# Designing a minibinder against a Thermoproteaceae transposase

The target is a Thermoproteaceae transposase, possibly a single domain of it.

Target sequence: MESVRSVRRAVAVEVESPPPELSAVEEAYRRIVEEAAVYVAERGRLEREKREELYRRFRELYPLPAQLVQQAMNQGVEVGKSFLEARRDGRVHKPRPEVRRVSIRFAKDS

Starting binder: SEKEELFKEIERFFDSSSHSKDALIEFLSKMIKFLSKGSSSKYKTAAKLVQSFKNLVEKNGYDDKRDPKHIRQYLEAVLRSVSQ

Folding the sequences together gives this model.
């Protein structure tokens, strides 16, 4: 109960406009999520070797902590897999997932 | 002020030549404690971001030779986001 309430309140706060100091961080995060999701939608999964390649590239391209790059890639894989499932089930007819807005996810409890 | 002191502590922490994962986690906990005292939506958002980042460090680790620059930049941006 306490964890669920905390997460709900945090999510509600993030629905409002983010502080401008964080917008560049959120945009970089969104781009990583989208690129990983598109890769999975086109290839079915993100293989370990390709994941390592994309990770190094994202670390060079974006001024984000490694932990945020990895979290964004994980989220992108989830988005891509959900997209493929939805398309397989006839719920989506688009050729690729589109990631228009994403907040940096709060860490899920293990 | 407490916030200005926390900026100086970020500088001191990341200027050292080496620092452990446990030291980073301890520093993140201090930052969360400060941010949690504020009641505004900016402070609440910032506290949740630092808590989420702390959880990621605990889960995924920390490499003080590869990570420090971008972690410092991120934490400074979070702290600036609550400035007035």
């Amino acid at each position: 109960m306490e964890s669920v309430r905390s997460v709900r309140r945090a999510v509600a706060v993030e629905v409002e406009s983010p502080p401008p100091e964080l917008s560049a961080v959120e945009e970089a995060y969104r781009r990583i999520v989208e690129e990983a999701a598109v890769y999975v939608a086109e290839r079915g999964r993100l293989e370990r070797e390709k994941r390592e390649e994309l990770y190094r590239r994202f670390r060079e391209l974006y001024p984000l902590p490694a932990q945020l790059v990895q979290q964004a890639m994980n989220q992108g894989v989830e988005v891509g897999k959900s997209f493929l499932e939805a398309r397989r089930d006839g719920r989506v007819h688009k050729p690729r997932p589109e990631v228009r807005r994403v907040s940096i996810r709060f860490a899920k409890d293990s | 002020s407490e916030k200005e002191e926390l900026f100086k502590e970020i500088e001191r922490f990341f200027d050292s030549s080496s620092h452990s994962k446990d030291a980073l986690i301890e520093f993140l906990s201090k930052m969360i404690k400060f941010l949690s005292k504020g009641s505004s939506s900016k402070y609440k958002t910032a506290a949740k971001l630092v808590q989420s980042f702390k959880n990621l460090v605990e889960k995924n680790g920390y490499d003080d030779k590869r990570d420090p620059k971008h972690i410092r930049q991120y934490l400074e941006a979070v702290l600036r986001s609550v400035s007035q």

All structures and binding changes here are computed predictions, not experimental observations.

## 1. R66D

Is the binder replacement R66D positive, negative or null for affinity?

Positive, the prediction says. The binder's loop residue Arg66 makes a backbone hydrogen bond to target Arg59, but puts two positive charges close together. Asp66 only grazes that arginine, so the gain probably comes from relieving repulsion. This candidate becomes the running best.

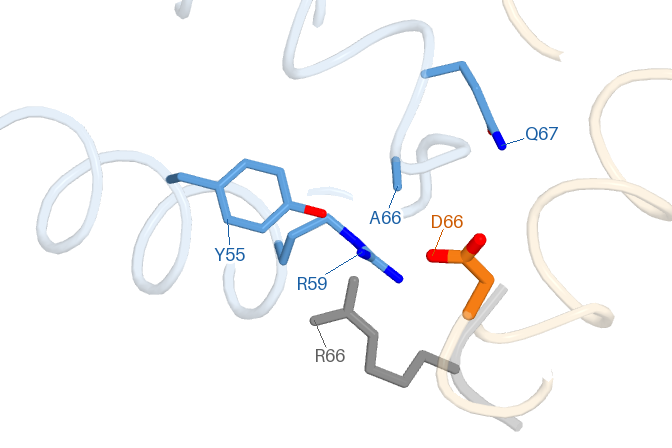
R66D near target Arg59 and Gln67, with the old side chain gray, the new one orange and target residues blue. In every panel, a dashed line is a polar contact in that particular model; some don't hold up in repeat predictions, and the text doesn't count them.

## 2. L49R+Y62F

Is L49R+Y62F an upgrade or a downgrade for binding?

Neither; a predicted sideways move. In binder helix 3, Leu49 rests against target Ile104, whereas Arg49 meets target Leu22 and forms a salt bridge with Glu26. The exchange may roughly balance. Binder position 62 skims target Gln67 either way. The running best stands.

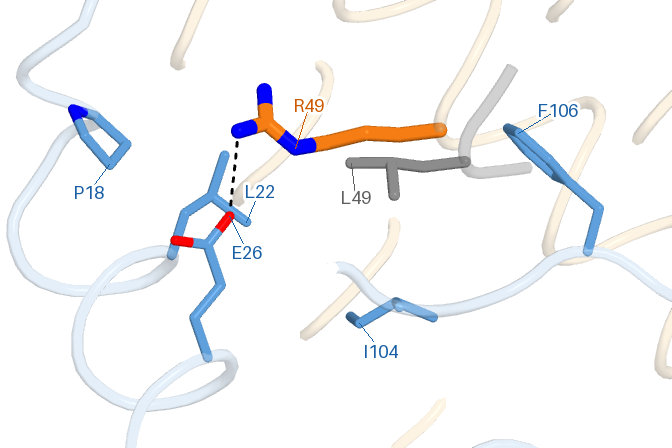
L49R with target Leu22, Glu26 and Ile104.

## 3. F53W

Does F53W help binding, hinder it, or neither?

It is predicted to hinder it greatly. Phe53, in binder helix 3, nestles against target Pro65, Gln67 and Leu68. With tryptophan, no reliable bound arrangement emerges, perhaps because the larger ring does not fit. The candidate is dropped.

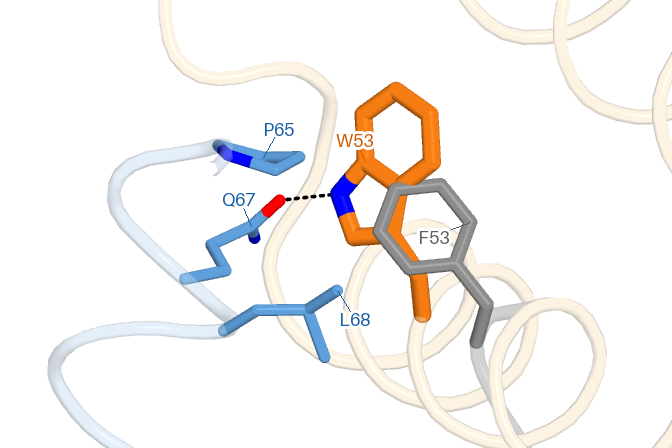
F53W with target Pro65, Gln67 and Leu68.

## 4. L49G+S81H

How does L49G+S81H rate for affinity: positive, negative or null?

Strongly negative, most likely. Binder Leu49 covers target Ile104, and Ser81 in helix 4 touches target Pro19 and Leu22. The candidate has no trustworthy pose and is discarded. Glycine removes a side chain and tends to destabilize helices, while histidine adds bulk; either could be responsible.

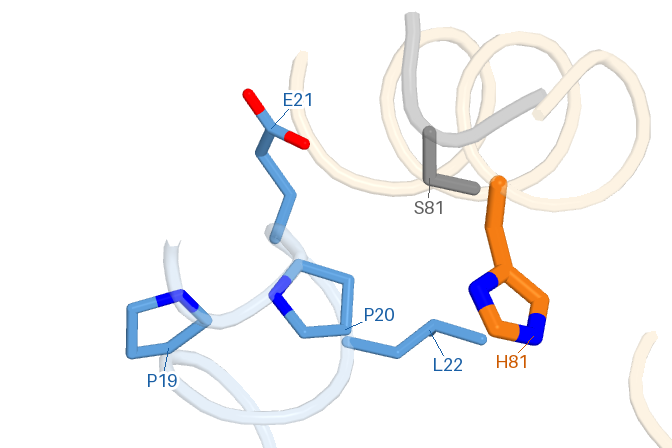
S81H with target Pro19, Glu21 and Leu22.

## 5. S29D+Y74F

For binding, is S29D+Y74F a step up or down?

A predicted step down, so it is not kept. Binder position 29, in helix 2, has no lasting target contact either way. In helix 4, Phe74 retains tyrosine's contacts with target Val25, Pro65 and Leu68. Binder Leu49 loses target Ile104, but the contacts do not show which replacement is responsible.

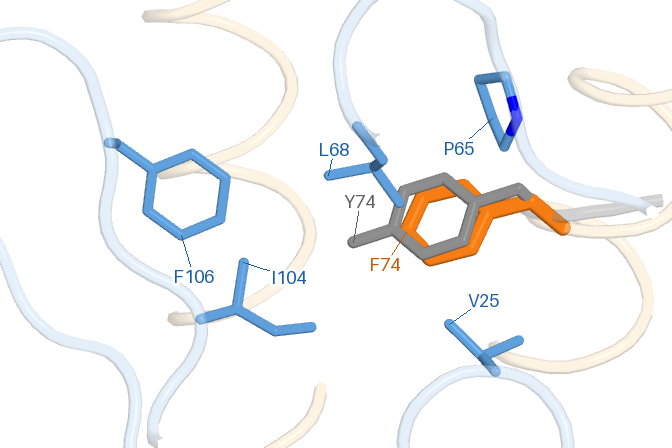
Y74F with target Val25, Pro65 and Leu68.

## 6. T45R+H70K+Y74F

What is the verdict on T45R+H70K+Y74F: help, hindrance or neither?

A help, by prediction. In binder helix 3, Thr45 has no stable contact, whereas Arg45 forms a salt bridge with target Glu26 and a hydrogen bond to the Glu21 backbone. In helix 4, Lys70 trades histidine's hold on target Pro63, Leu64 and Pro65 for hydrogen bonds to the backbone of Arg59 and Tyr62. Binder Phe74 adds target Leu64 as the pose shifts.

The long, positive side chains plausibly suit these oxygen-bearing partners, though no replacement is isolated. All three enter the running best.

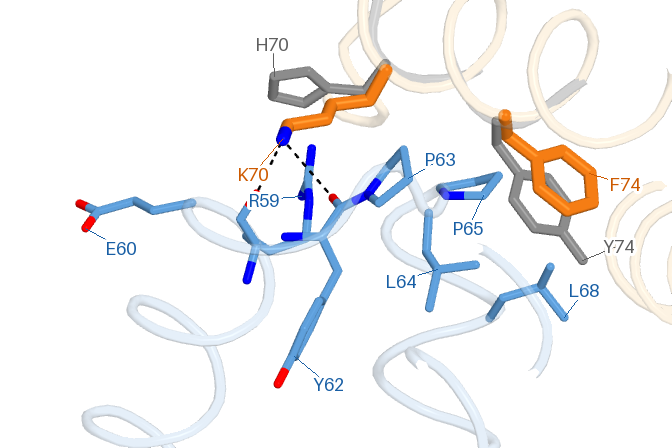
Y74F+H70K with target Arg59, Tyr62, Leu64 and Pro65, the old binder overlaid on the new pose.

## 7. L49F+K70L+F74I

Is L49F+K70L+F74I positive, negative or null for affinity?

Very negative, most likely. Binder position 49 leaves target Val25 and Ile104 for Leu22. Binder Leu70 lies against target Pro63, Leu64 and Pro65 but lacks lysine's hydrogen bonds, and Ile74 misses target Leu64 and Leu68. The pose moves, and binder Arg45 loses its salt bridge. Several anchors seem to give way together, and the running best stays.

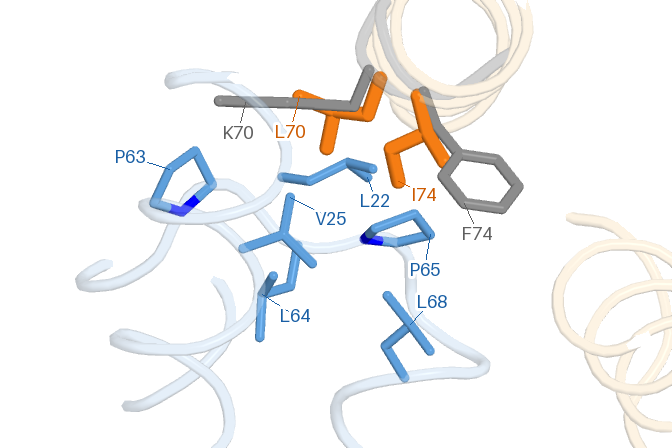
F74I+K70L with target Val25, Pro63, Leu64 and Pro65, the old binder overlaid on the new pose.

## 8. S52V+A77L

Would S52V+A77L be an upgrade or a downgrade?

A predicted upgrade. In binder helix 3, Val52 exchanges serine's hydrogen bond to target Gln71 for packing against Leu68, Ile104 and Phe106. In helix 4, Ala77 scarcely reaches target Val25, while Leu77 contacts both it and Pro63. Covering more nonpolar surface probably outweighs the lost hydrogen bonds, including those from binder Asp66. Both replacements carry forward.

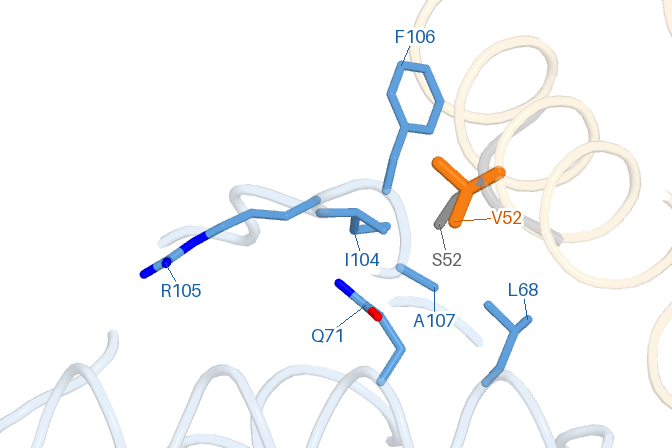
S52V with target Leu68, Gln71, Ile104 and Phe106.

## 9. L49E+F53K

Is L49E+F53K a help, a hindrance or neither?

A severe hindrance, as modelled. Binder Leu49 and Phe53 together cover target Val25, Pro65, Leu68 and Ile104. With both charged, no dependable pose is found, plausibly because burying charges against nonpolar surface is costly. Neither is kept.

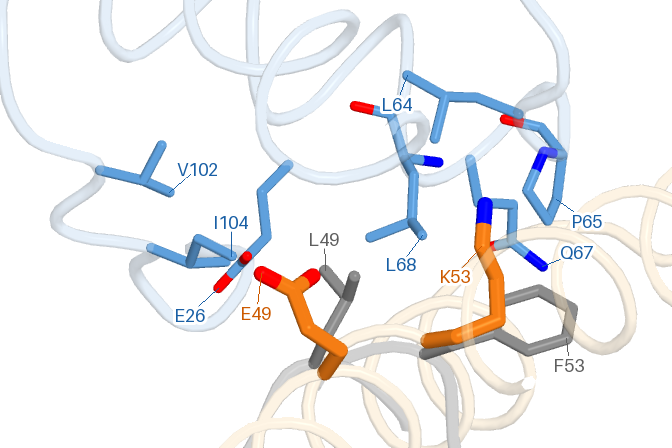
L49E+F53K with target Pro65, Leu68 and Ile104, the variant overlaid on the earlier pose.

## 10. K48L+V57I

For affinity, does K48L+V57I rate as positive, negative or null?

Negative, most likely. In binder helix 3, Lys48 brushes target Ile104 and Leu48 finds no regular partner, while Ile57 meets target Gln67 more fully than valine. The pose shifts, and binder Phe74 loses target Leu64. The new contacts apparently do not compensate, so the running best remains.

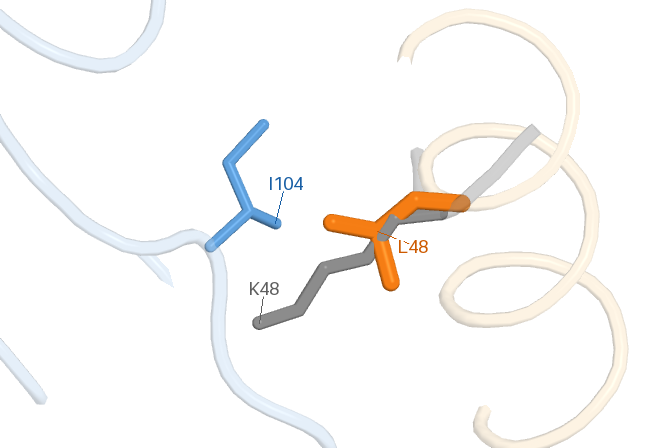
K48L with target Ile104.

## 11. V57N+K59L

Does V57N+K59L upgrade or downgrade binding?

A downgrade is predicted, and the candidate is set aside. Before and after, these binder helix 3 positions only graze the target's Gln67 and Lys108, respectively, which explains little. The cost may be indirect: binder Lys70 loses a hydrogen bond to the target's Glu60 backbone, and Phe74 loses target Leu64.

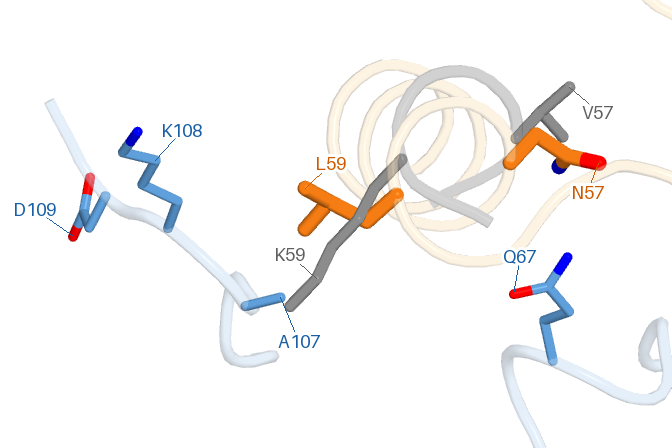
V57N+K59L with target Gln67 and Lys108.

## 12. K42V+Q51K

What about K42V+Q51K: help, hindrance or neither?

A predicted help. In binder helix 3, Lys42 hardly touches target Glu21, whereas Val42 sits against Pro19. Gln51 has no consistent partner, but Lys51 lies against target Phe106, a ring that lysine's long hydrocarbon stem can cover. Binder Lys48 also gains a hydrogen bond to target Ser103. The benefit may be shared, and both replacements join the running best.

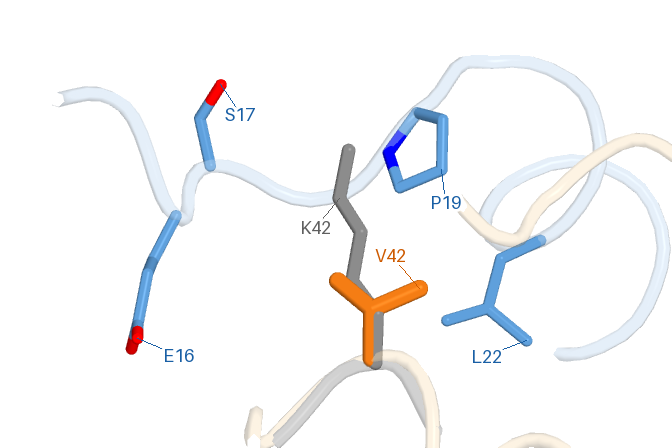
K42V with target Pro19 and Leu22, the old binder overlaid on the new pose.

## 13. R45M

Is R45M positive, negative or null for affinity?

Negative, by prediction. Binder Met45 still touches target Leu22 and Glu26 but cannot form arginine's salt bridge with the latter. As the only replacement, it suggests that charge matters here beyond packing. Arginine stays.

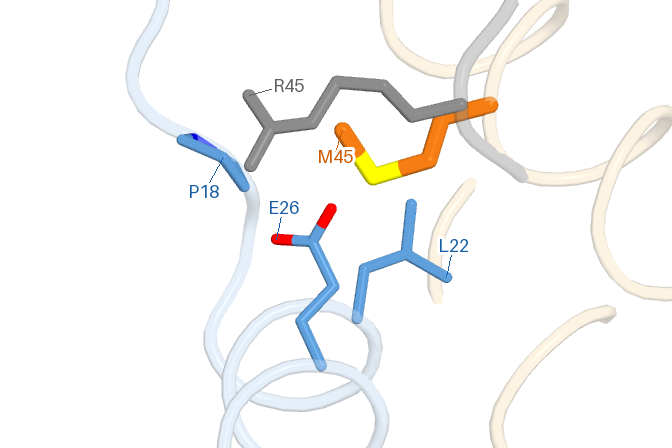
R45M with target Leu22 and Glu26.

## 14. V57S+L77F+R80H

Is V57S+L77F+R80H an upgrade or a downgrade?

A large predicted downgrade. Binder Val57 only skims target Gln67, but in helix 4 Leu77 contacts target Glu21, Val25 and Pro63, and Arg80 leans on target Glu21. The candidate yields no convincing pose and is dropped. The new rings may crowd this patch, though the cause is unresolved.

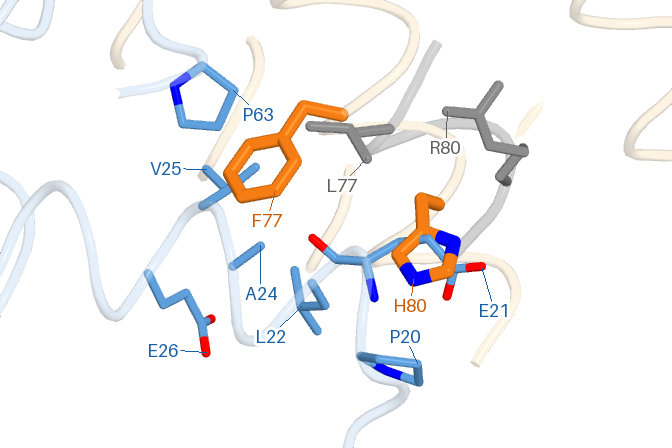
L77F+R80H with target Glu21, Val25 and Pro63, the variant overlaid on the earlier pose.

## 15. K65E+L77R+R80Q

Does K65E+L77R+R80Q help, hinder or do neither?

It is expected to hinder binding. Binder loop position 65 stays at the fringe near target Arg59, forming no salt bridge as glutamate. Binder Arg77 keeps target Val25 and Pro63 but loses Glu21, which Gln80 still touches. A charge may suit that nonpolar patch less well than leucine does. The running best holds.

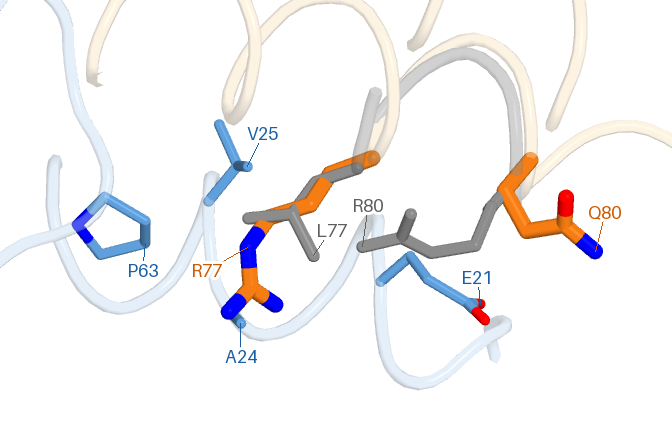
L77R+R80Q with target Glu21, Val25 and Pro63.

## 16. R45Q+K48Q

How does R45Q+K48Q rate: positive, negative or null for affinity?

Negative, most likely. Binder Gln45 keeps target Leu22 but loses the Glu26 salt bridge, echoing R45M. Binder Gln48 rests on target Phe106, giving up lysine's hydrogen bonds to Ser103 and the Ile104 backbone. Both losses may contribute, and neither replacement is kept.

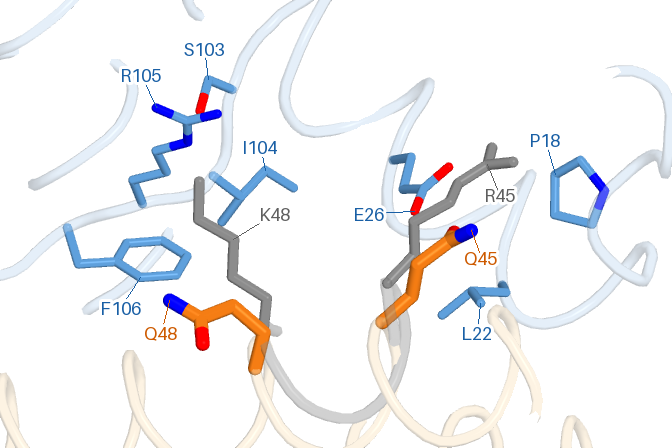
R45Q+K48Q with target Glu26, Ser103, Ile104 and Phe106.

## What does this target want from a binder?

The best design overall is candidate 12, carrying K42V+T45R+Q51K+S52V+R66D+H70K+Y74F+A77L. It is predicted to bind far better than the starting binder, with a confidently modelled interface.

Final binder: SEKEELFKEIERFFDSSSHSKDALIEFLSKMIKFLSKGSSSVYKRAAKLVKVFKNLVEKNGYDDKDDPKKIRQFLELVLRSVSQ

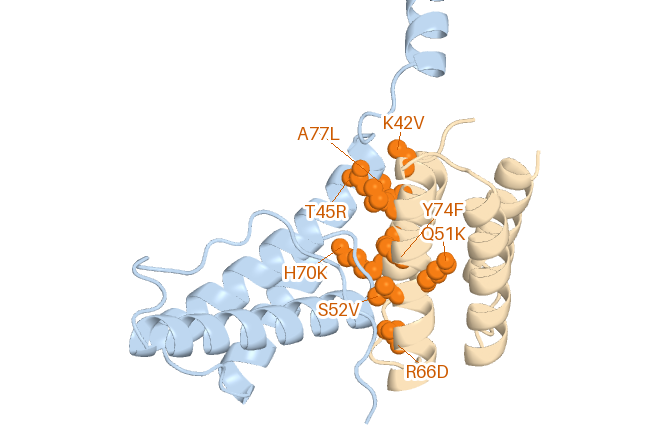
The final complex, with the target pale blue, the binder pale orange and side chains that differ from the start as orange spheres.

The predictions favor a nonpolar core on binder helices 3 and 4. Leu49, Val52, Phe53, Leu56, Ile71, Phe74 and Leu77 cover the target's Val25, Pro63, Pro65, Leu68, Ile104 and Phe106. At the edges, binder Val42 meets target Pro19 and binder Lys51 meets target Phe106.

Around that core, they favor well-placed charges: binder Arg45 for target Glu26, binder Lys48 and Lys70 for hydrogen bonds to the target backbone, and aspartate rather than arginine at binder position 66, near target Arg59.

They disfavor tryptophan at binder position 53, uncharged side chains at 45, and charging 49 and 53 together. Glycine at 49 and new rings at 49, 77, 80 or 81 also warrant caution, though these appear only alongside other replacements.